The target is the bacterial DNA repair protein RadA: MTASLEGSRPLLLEVQALLAAAFGNPRRTCVGVDPVRLAMLLAVLDRHAGVFALDQDVFVNAVGGMRLGEPASDLAVLLAVASSHRRQPLPPGLCVFGEVGLTGELRPAPRSDARLSEAARLGMKRVLLPTGPKQHALSARKLKDQLGVDVRLARNVGEALELAFG

The starting binder is a nanobody, numbered sequentially along its chain: EVQLVESGGGVVQPGGSLRLSCAASGSISNFKLLAWYRQAPGKQRELVALIDEDGKIESADSVKGRFTISRVNAKDTVYLQMNSLRPEDTALYYCYMVLKENDEYLDYWGQGTLVTVSS

Computed backbone of the complex, before any changes:
Amino acid sequence: MTASLEGSRPLLLEVQALLAAAFGNPRRTCVGVDPVRLAMLLAVLDRHAGVFALDQDVFVNAVGGMRLGEPASDLAVLLAVASSHRRQPLPPGLCVFGEVGLTGELRPAPRSDARLSEAARLGMKRVLLPTGPKQHALSARKLKDQLGVDVRLARNVGEALELAFG
Amino acid sequence: EVQLVESGGGVVQPGGSLRLSCAASGSISNFKLLAWYRQAPGKQRELVALIDEDGKIESADSVKGRFTISRVNAKDTVYLQMNSLRPEDTALYYCYMVLKENDEYLDYWGQGTLVTVSS
């Protein structure tokens, strides 16, 4: 799950990915996901996370016919691809958001506090997002204490993978 | 079905330049993504450069400042200008495109053109 902005209010959207061995040139099929972001995320996974998907067919779908058009959905797409590659499901009730850079760094999404609050309101059990200012870390602790939401912060894709699957 | 044909590869000395071309059999004005990948012997295919529908360019760190991706829609052609070539740039270079067709994105690969950088 990821929280995407529609106007002033975040919406929770599900991202699914399936990887399969390619015979010949690998195919990329995107439904509701930006193929440019997918191309960049596959390169990041290969170079910085040891996930070698560039030789596999990749299918990515934003469930429910919605469109993920912002970079804040990068982390969700990246983790969905990694989950399929490892053949290991992500935990139920996990919500993620954040921009992924070409060097493997994670960048905070705009209005991260609004996205966190919406994930909590809709019953997500764990939220994984980029490390931001110290105030974000303090807000994460308050949300865990007040609402029981497990908030995890990551600086890079390697940490995000450990926190998502660990 | 769109077909992609690369050309312009060859043998060049270190420090030299080459311009690769990729001609599409159909219009690329509806492109979502235009890209070049390369595959060195014994290595996996890697992204070299891409250009999105808004004209934003991203390049691998190993080629930044040396390689420039561009396009000419009237010729349905994408280019890779390669300057200051190094032996590690030796690879088979593939053209890759994602085109929007009837509310779907379809991806296409070229056959590759070989670039050899040696003294």

The site on RadA includes a largely hydrophobic helical surface (Pro35, Val36, Ala39, Met40, Ala43), a loop and strand running from Asn25 to Thr29, and charged residues such as Asp34, Arg47 and Asp55. All structures and effects here come from comparing predicted interfaces, and none is measured. Each variant is compared with the reference, the best design so far, beginning with the starting nanobody, which has no reliable placement on RadA.

The first variant has alanine in place of Asp52 in CDR2, with isoleucine in place of Val98 and asparagine in place of Asp107 in CDR3. It scores below the reference. Neither design docks convincingly, so contacts cannot explain the drop.

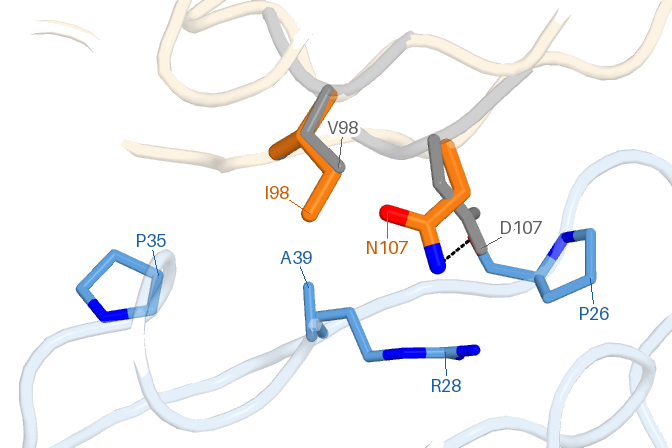
Asn107 and Ile98 (orange) and the overlaid old side chains (gray) are shown with RadA Pro26, Arg28, Pro35 and Ala39 (blue). These views use one predicted model apiece and draw its polar contacts as dashes; only those that persist from model to model count as bonds in the text.

Alanine in place of Leu33 in CDR1, together with tyrosine in place of Glu58 in CDR2, is expected to hurt. One loop loses bulk and the other gains a ring, but the binder's position stays uncertain.

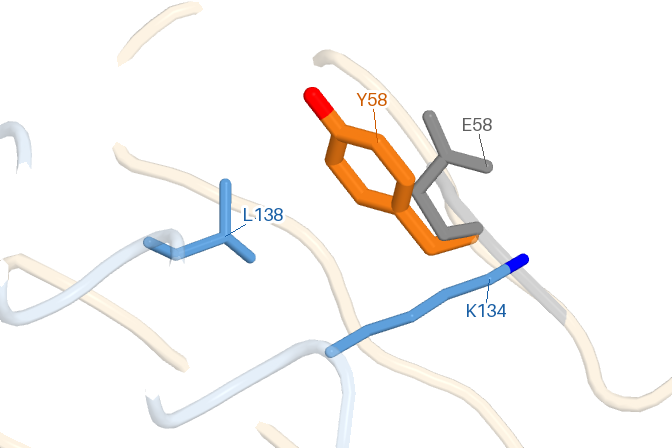
Tyrosine in place of Glu58, old binder overlaid, with RadA Lys134 and Leu138.

Next come threonine in place of Leu50, isoleucine in place of Glu58 and proline in place of Ser59 in CDR2, plus histidine in place of Tyr96 in CDR3. The set scores below the reference, with no dependable interface to interpret.

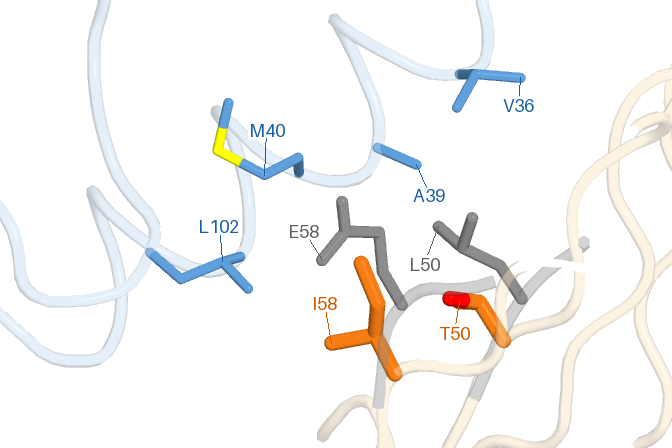
The mutations to Ile58 and Thr50, with RadA Val36, Ala39, Met40 and Leu102.

With isoleucine in place of Asp52 and aspartate in place of Tyr105, the design scores below the reference. A negative charge moves from CDR2 to CDR3, and the docking remains unresolved.

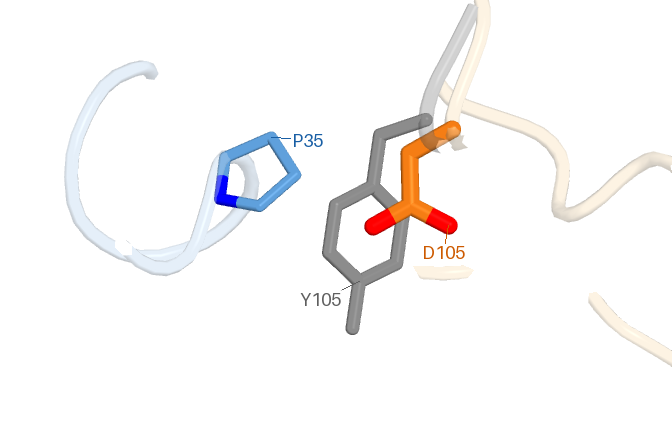
Aspartate in place of Tyr105, old binder overlaid, with RadA Pro35.

Serine in place of CDR1's Lys32, valine in place of Leu50, asparagine in place of Asp52 and arginine in place of Tyr105 are together expected to hurt. All three loops change without yielding trustworthy contacts.

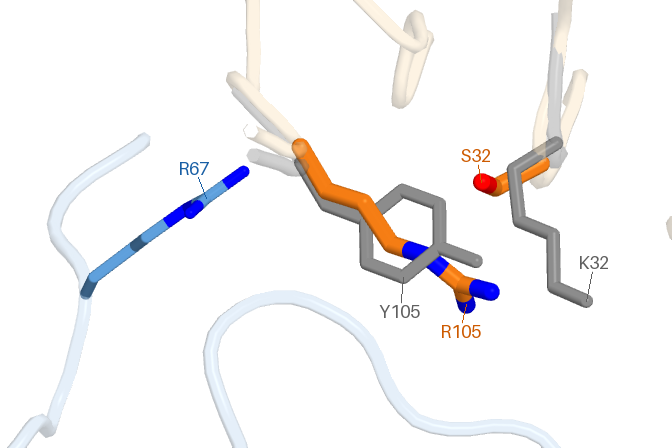
The mutations to Arg105 and Ser32, old binder overlaid, with RadA Arg67.

A variant with aspartate in place of Leu33 and glutamate in place of Asp107 scores below the reference. It adds an acidic side chain and lengthens another, and still has no settled position.

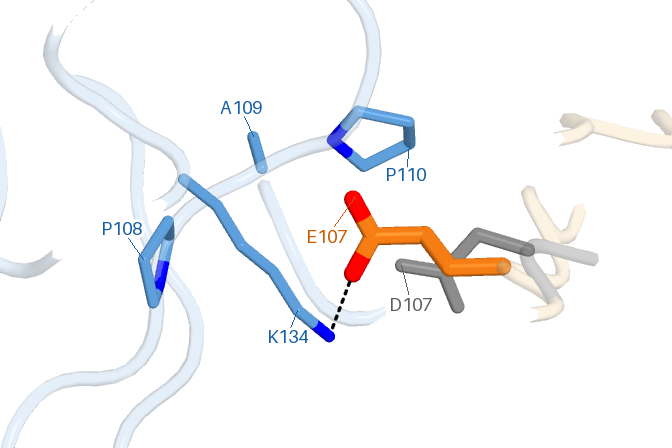
Glutamate in place of Asp107, old binder overlaid, with RadA Pro108, Ala109, Pro110 and Lys134.

Arginine in place of both Lys32 and Glu58 comes with glycine in place of Ser59 and aspartate in place of Tyr105. The combination is expected to hurt, though the modelled complex is too uncertain to say why.

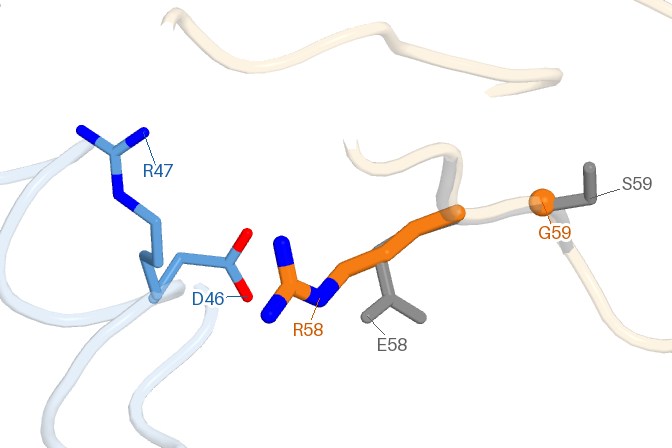
The mutations to Arg58 and Gly59, old binder overlaid, with RadA Asp46 and Arg47.

Methionine in place of Lys32, valine in place of Asp52, glutamine in place of Tyr96 and tryptophan in place of Asp107 give a variant that scores below the reference. No credible interface emerges, and the starting sequence remains the reference.

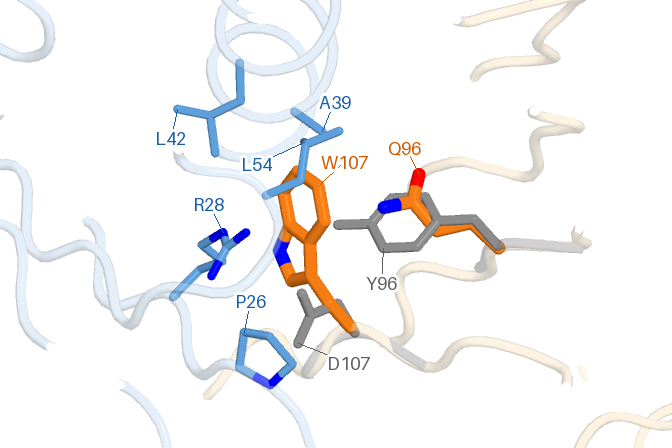
The mutations to Trp107 and Gln96, old binder overlaid, with RadA Pro26, Arg28, Ala39 and Leu54.

Tyrosine in place of Glu58 is combined with aspartate in place of Glu104, tryptophan in place of Leu106 and valine in place of Asp107. This variant scores far above the reference and replaces it. The binder now has a defined position, with CDR3 along RadA residues 25 to 29. Val107 forms a backbone-to-backbone hydrogen bond with RadA Pro26 and rests against Pro26 and Arg28. Trp106 lies against RadA Asn25 and Arg27, while Asp104 meets that arginine and hydrogen-bonds to RadA Thr29.

Valine favors an extended backbone, which may suit this strand-like pairing. Tyr58 only grazes RadA Leu102 and appeared earlier in a lower-scoring variant, so CDR3 is the likelier source of the gain, although no mutation is isolated.

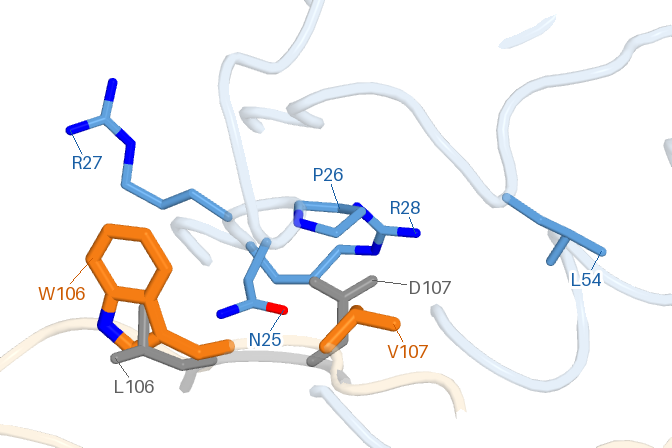
The mutations to Val107 and Trp106, old binder overlaid, with RadA Asn25 through Arg28 and Leu54.

The next variant carries methionine in place of Leu50, arginine in place of Tyr96, histidine in place of Asp104 and lysine in place of Tyr108. It scores far below the reference and can no longer be placed reliably. In the reference, Asp104 engages RadA Arg27 and Thr29, and Tyr108 leans on RadA Asn25. Leu50 brushes the target's Met40, and Tyr96 its Arg28 and Ala39. Removing an acid and adding positive charges near RadA's arginines plausibly causes repulsion.

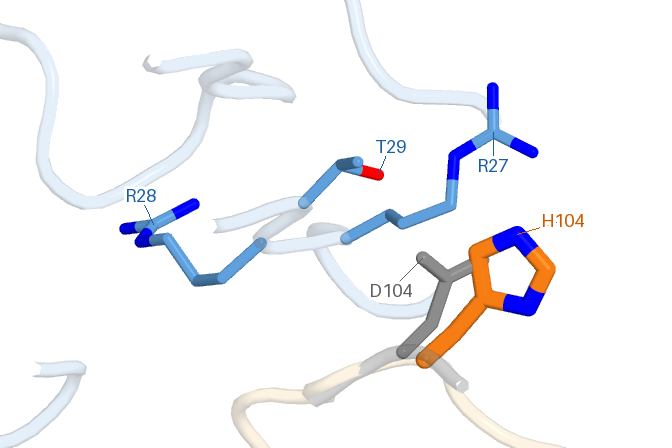
Histidine in place of Asp104, laid onto the reference pose, with RadA Arg27, Arg28 and Thr29.

Aspartate in place of Glu101 and glycine in place of Trp106, both in CDR3, are together expected to help, and are carried forward. Glu101 had no lasting contact, whereas Asp101 lies against RadA Arg27 and forms a salt bridge with it. Gly106 gives up the tryptophan's packing and only skims RadA Pro26 and Arg27. Asp104 trades its Arg27 packing and Thr29 hydrogen bond for packing on Thr29, and framework Gln44 gains a backbone hydrogen bond with RadA Arg47. The salt bridge may outweigh the lost ring, but the two effects are not separated.

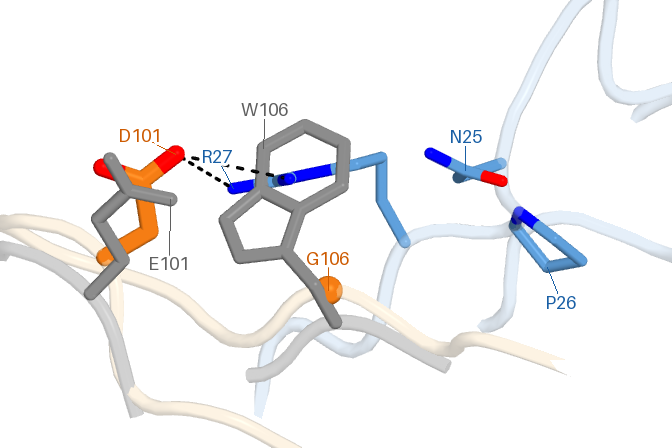
The mutations to Gly106 and Asp101, with RadA Asn25, Pro26 and Arg27.

With leucine in place of Val98 and tryptophan in place of Gly106, the design scores above the reference and takes over that role. Leu98 reaches RadA Pro35, where the shorter valine had no consistent contact. Trp106 again covers RadA Asn25 and Arg27, and Asp104 recovers its earlier contacts as Asp101 stops packing against Arg27. Elsewhere, Leu50 settles against RadA Met40, while Lys32 and Leu33 loosen from RadA Pro35 and Val36. Added hydrophobic contact may explain the gain, and the result cautions against crediting glycine for the previous one.

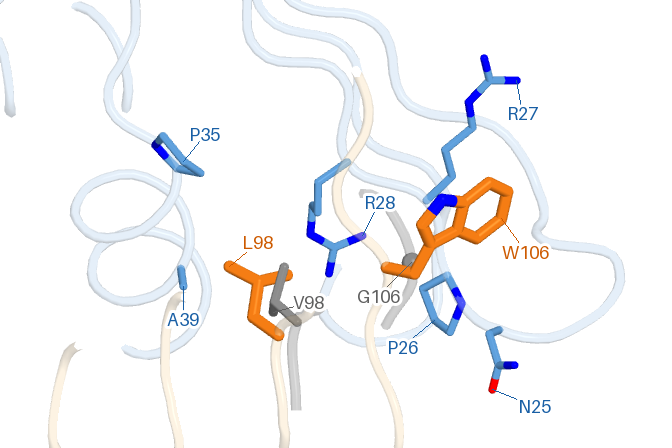
The mutations to Trp106 and Leu98, with RadA Asn25 through Arg28, Pro35 and Ala39.

Tryptophan in place of Lys32, alanine in place of Leu33 and arginine in place of Asp52 are jointly expected to help, and enter the reference. Trp32 presses on RadA Pro35 and Val36, which lysine hardly reached, and Ala33 fits against Val36, which leucine only brushed. Arg52 keeps the aspartate's contact with Val36 and adds a salt bridge to RadA Asp34. Leu50 shifts from RadA Met40 to Val36, Gln44 gains packing on RadA Arg47, and Leu47 loses it on RadA Leu102.

Better cover of the hydrophobic patch and a complementary charge beside it are likely reasons. Ala33 also appeared in an early, lower-scoring variant, so its value may depend on context.

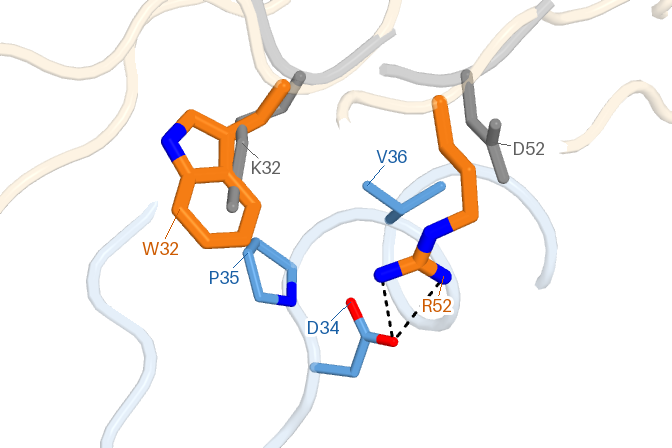
The mutations to Trp32 and Arg52, with RadA Asp34, Pro35 and Val36.

A variant with tryptophan in place of Tyr96 and proline in place of Val107 scores far below the reference. Trp96 makes fuller contact with RadA Ala39 than tyrosine did. Pro107 still meets RadA Arg28 and gains a backbone hydrogen bond to Asn25, but loses both the packing and the backbone pairing with Pro26. Proline has no amide hydrogen to donate, which could explain the broken pairing, though the bulkier Trp96 may also displace the binder. Trp32 and Ala33 lose their packing on RadA Val36, as does Tyr37 on RadA Ala43, and binder Asp61 nears the like-charged RadA Glu105. Renewed packing by Leu47 and Leu50 apparently does not compensate.

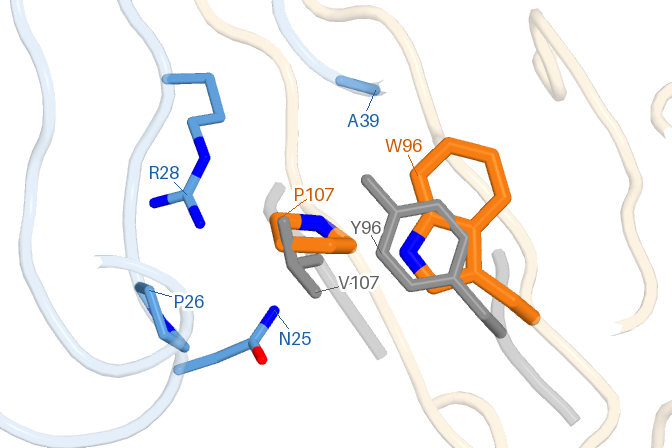
The mutations to Pro107 and Trp96, with RadA Asn25, Pro26, Arg28 and Ala39.

Glycine in place of Leu50 and aspartate in place of Glu53, both in CDR2, are together expected to hurt greatly. The binder loses its defined position. Leu50 sat against RadA Val36, which Glu53 touched only lightly, so removing the leucine side chain and loosening the backbone is the more probable cause.

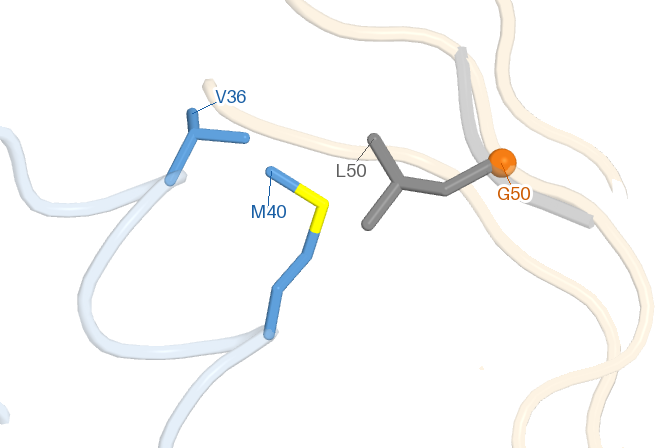
Glycine in place of Leu50, laid onto the reference pose, with RadA Val36 and Met40.

The best design overall carries Trp32, Ala33, Arg52, Tyr58, Leu98, Asp101, Asp104, Trp106 and Val107. It scores far above the start and has a confidently predicted interface.

Its sequence is: EVQLVESGGGVVQPGGSLRLSCAASGSISNFWALAWYRQAPGKQRELVALIREDGKIYSADSVKGRFTISRVNAKDTVYLQMNSLRPEDTALYYCYMLLKDNDDYWVYWGQGTLVTVSS

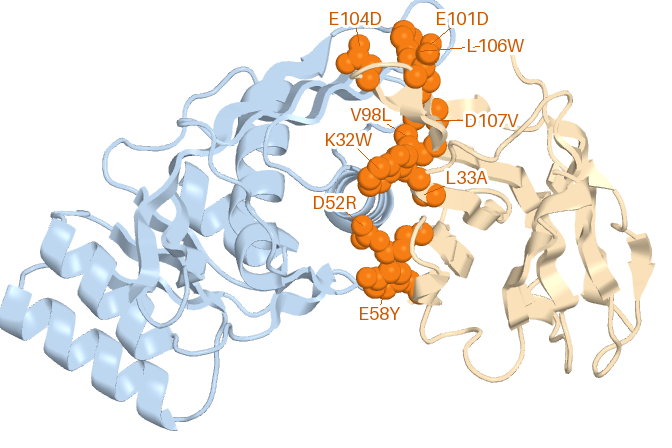
The whole complex, with RadA pale blue, the nanobody pale orange and side chains that differ from the start as orange spheres.

The predictions favor a CDR3 that pairs backbone to backbone with RadA, through Tyr105 to the target's Arg28 and Val107 to its Pro26. Around this pairing, they favor an acid at 104 for RadA Arg27 and Thr29, and aromatic rings at 106 and 108 against RadA Asn25. The helical patch suits hydrophobic side chains: Trp32, Ala33, Leu50 and Leu98 over RadA Pro35 and Val36, Tyr58 on its Met40, and framework Tyr37 and Leu47 on its Ala43. Salt bridges complete the modelled interface, joining binder Arg52, Arg45 and Glu46 to RadA Asp34, Asp55 and Arg47, respectively. Because the mutations came in groups, the cautions are inferences: the predictions favor avoiding proline at 107, extra bulk at 96, glycine at 50, and positive charge in CDR3 facing RadA's arginines.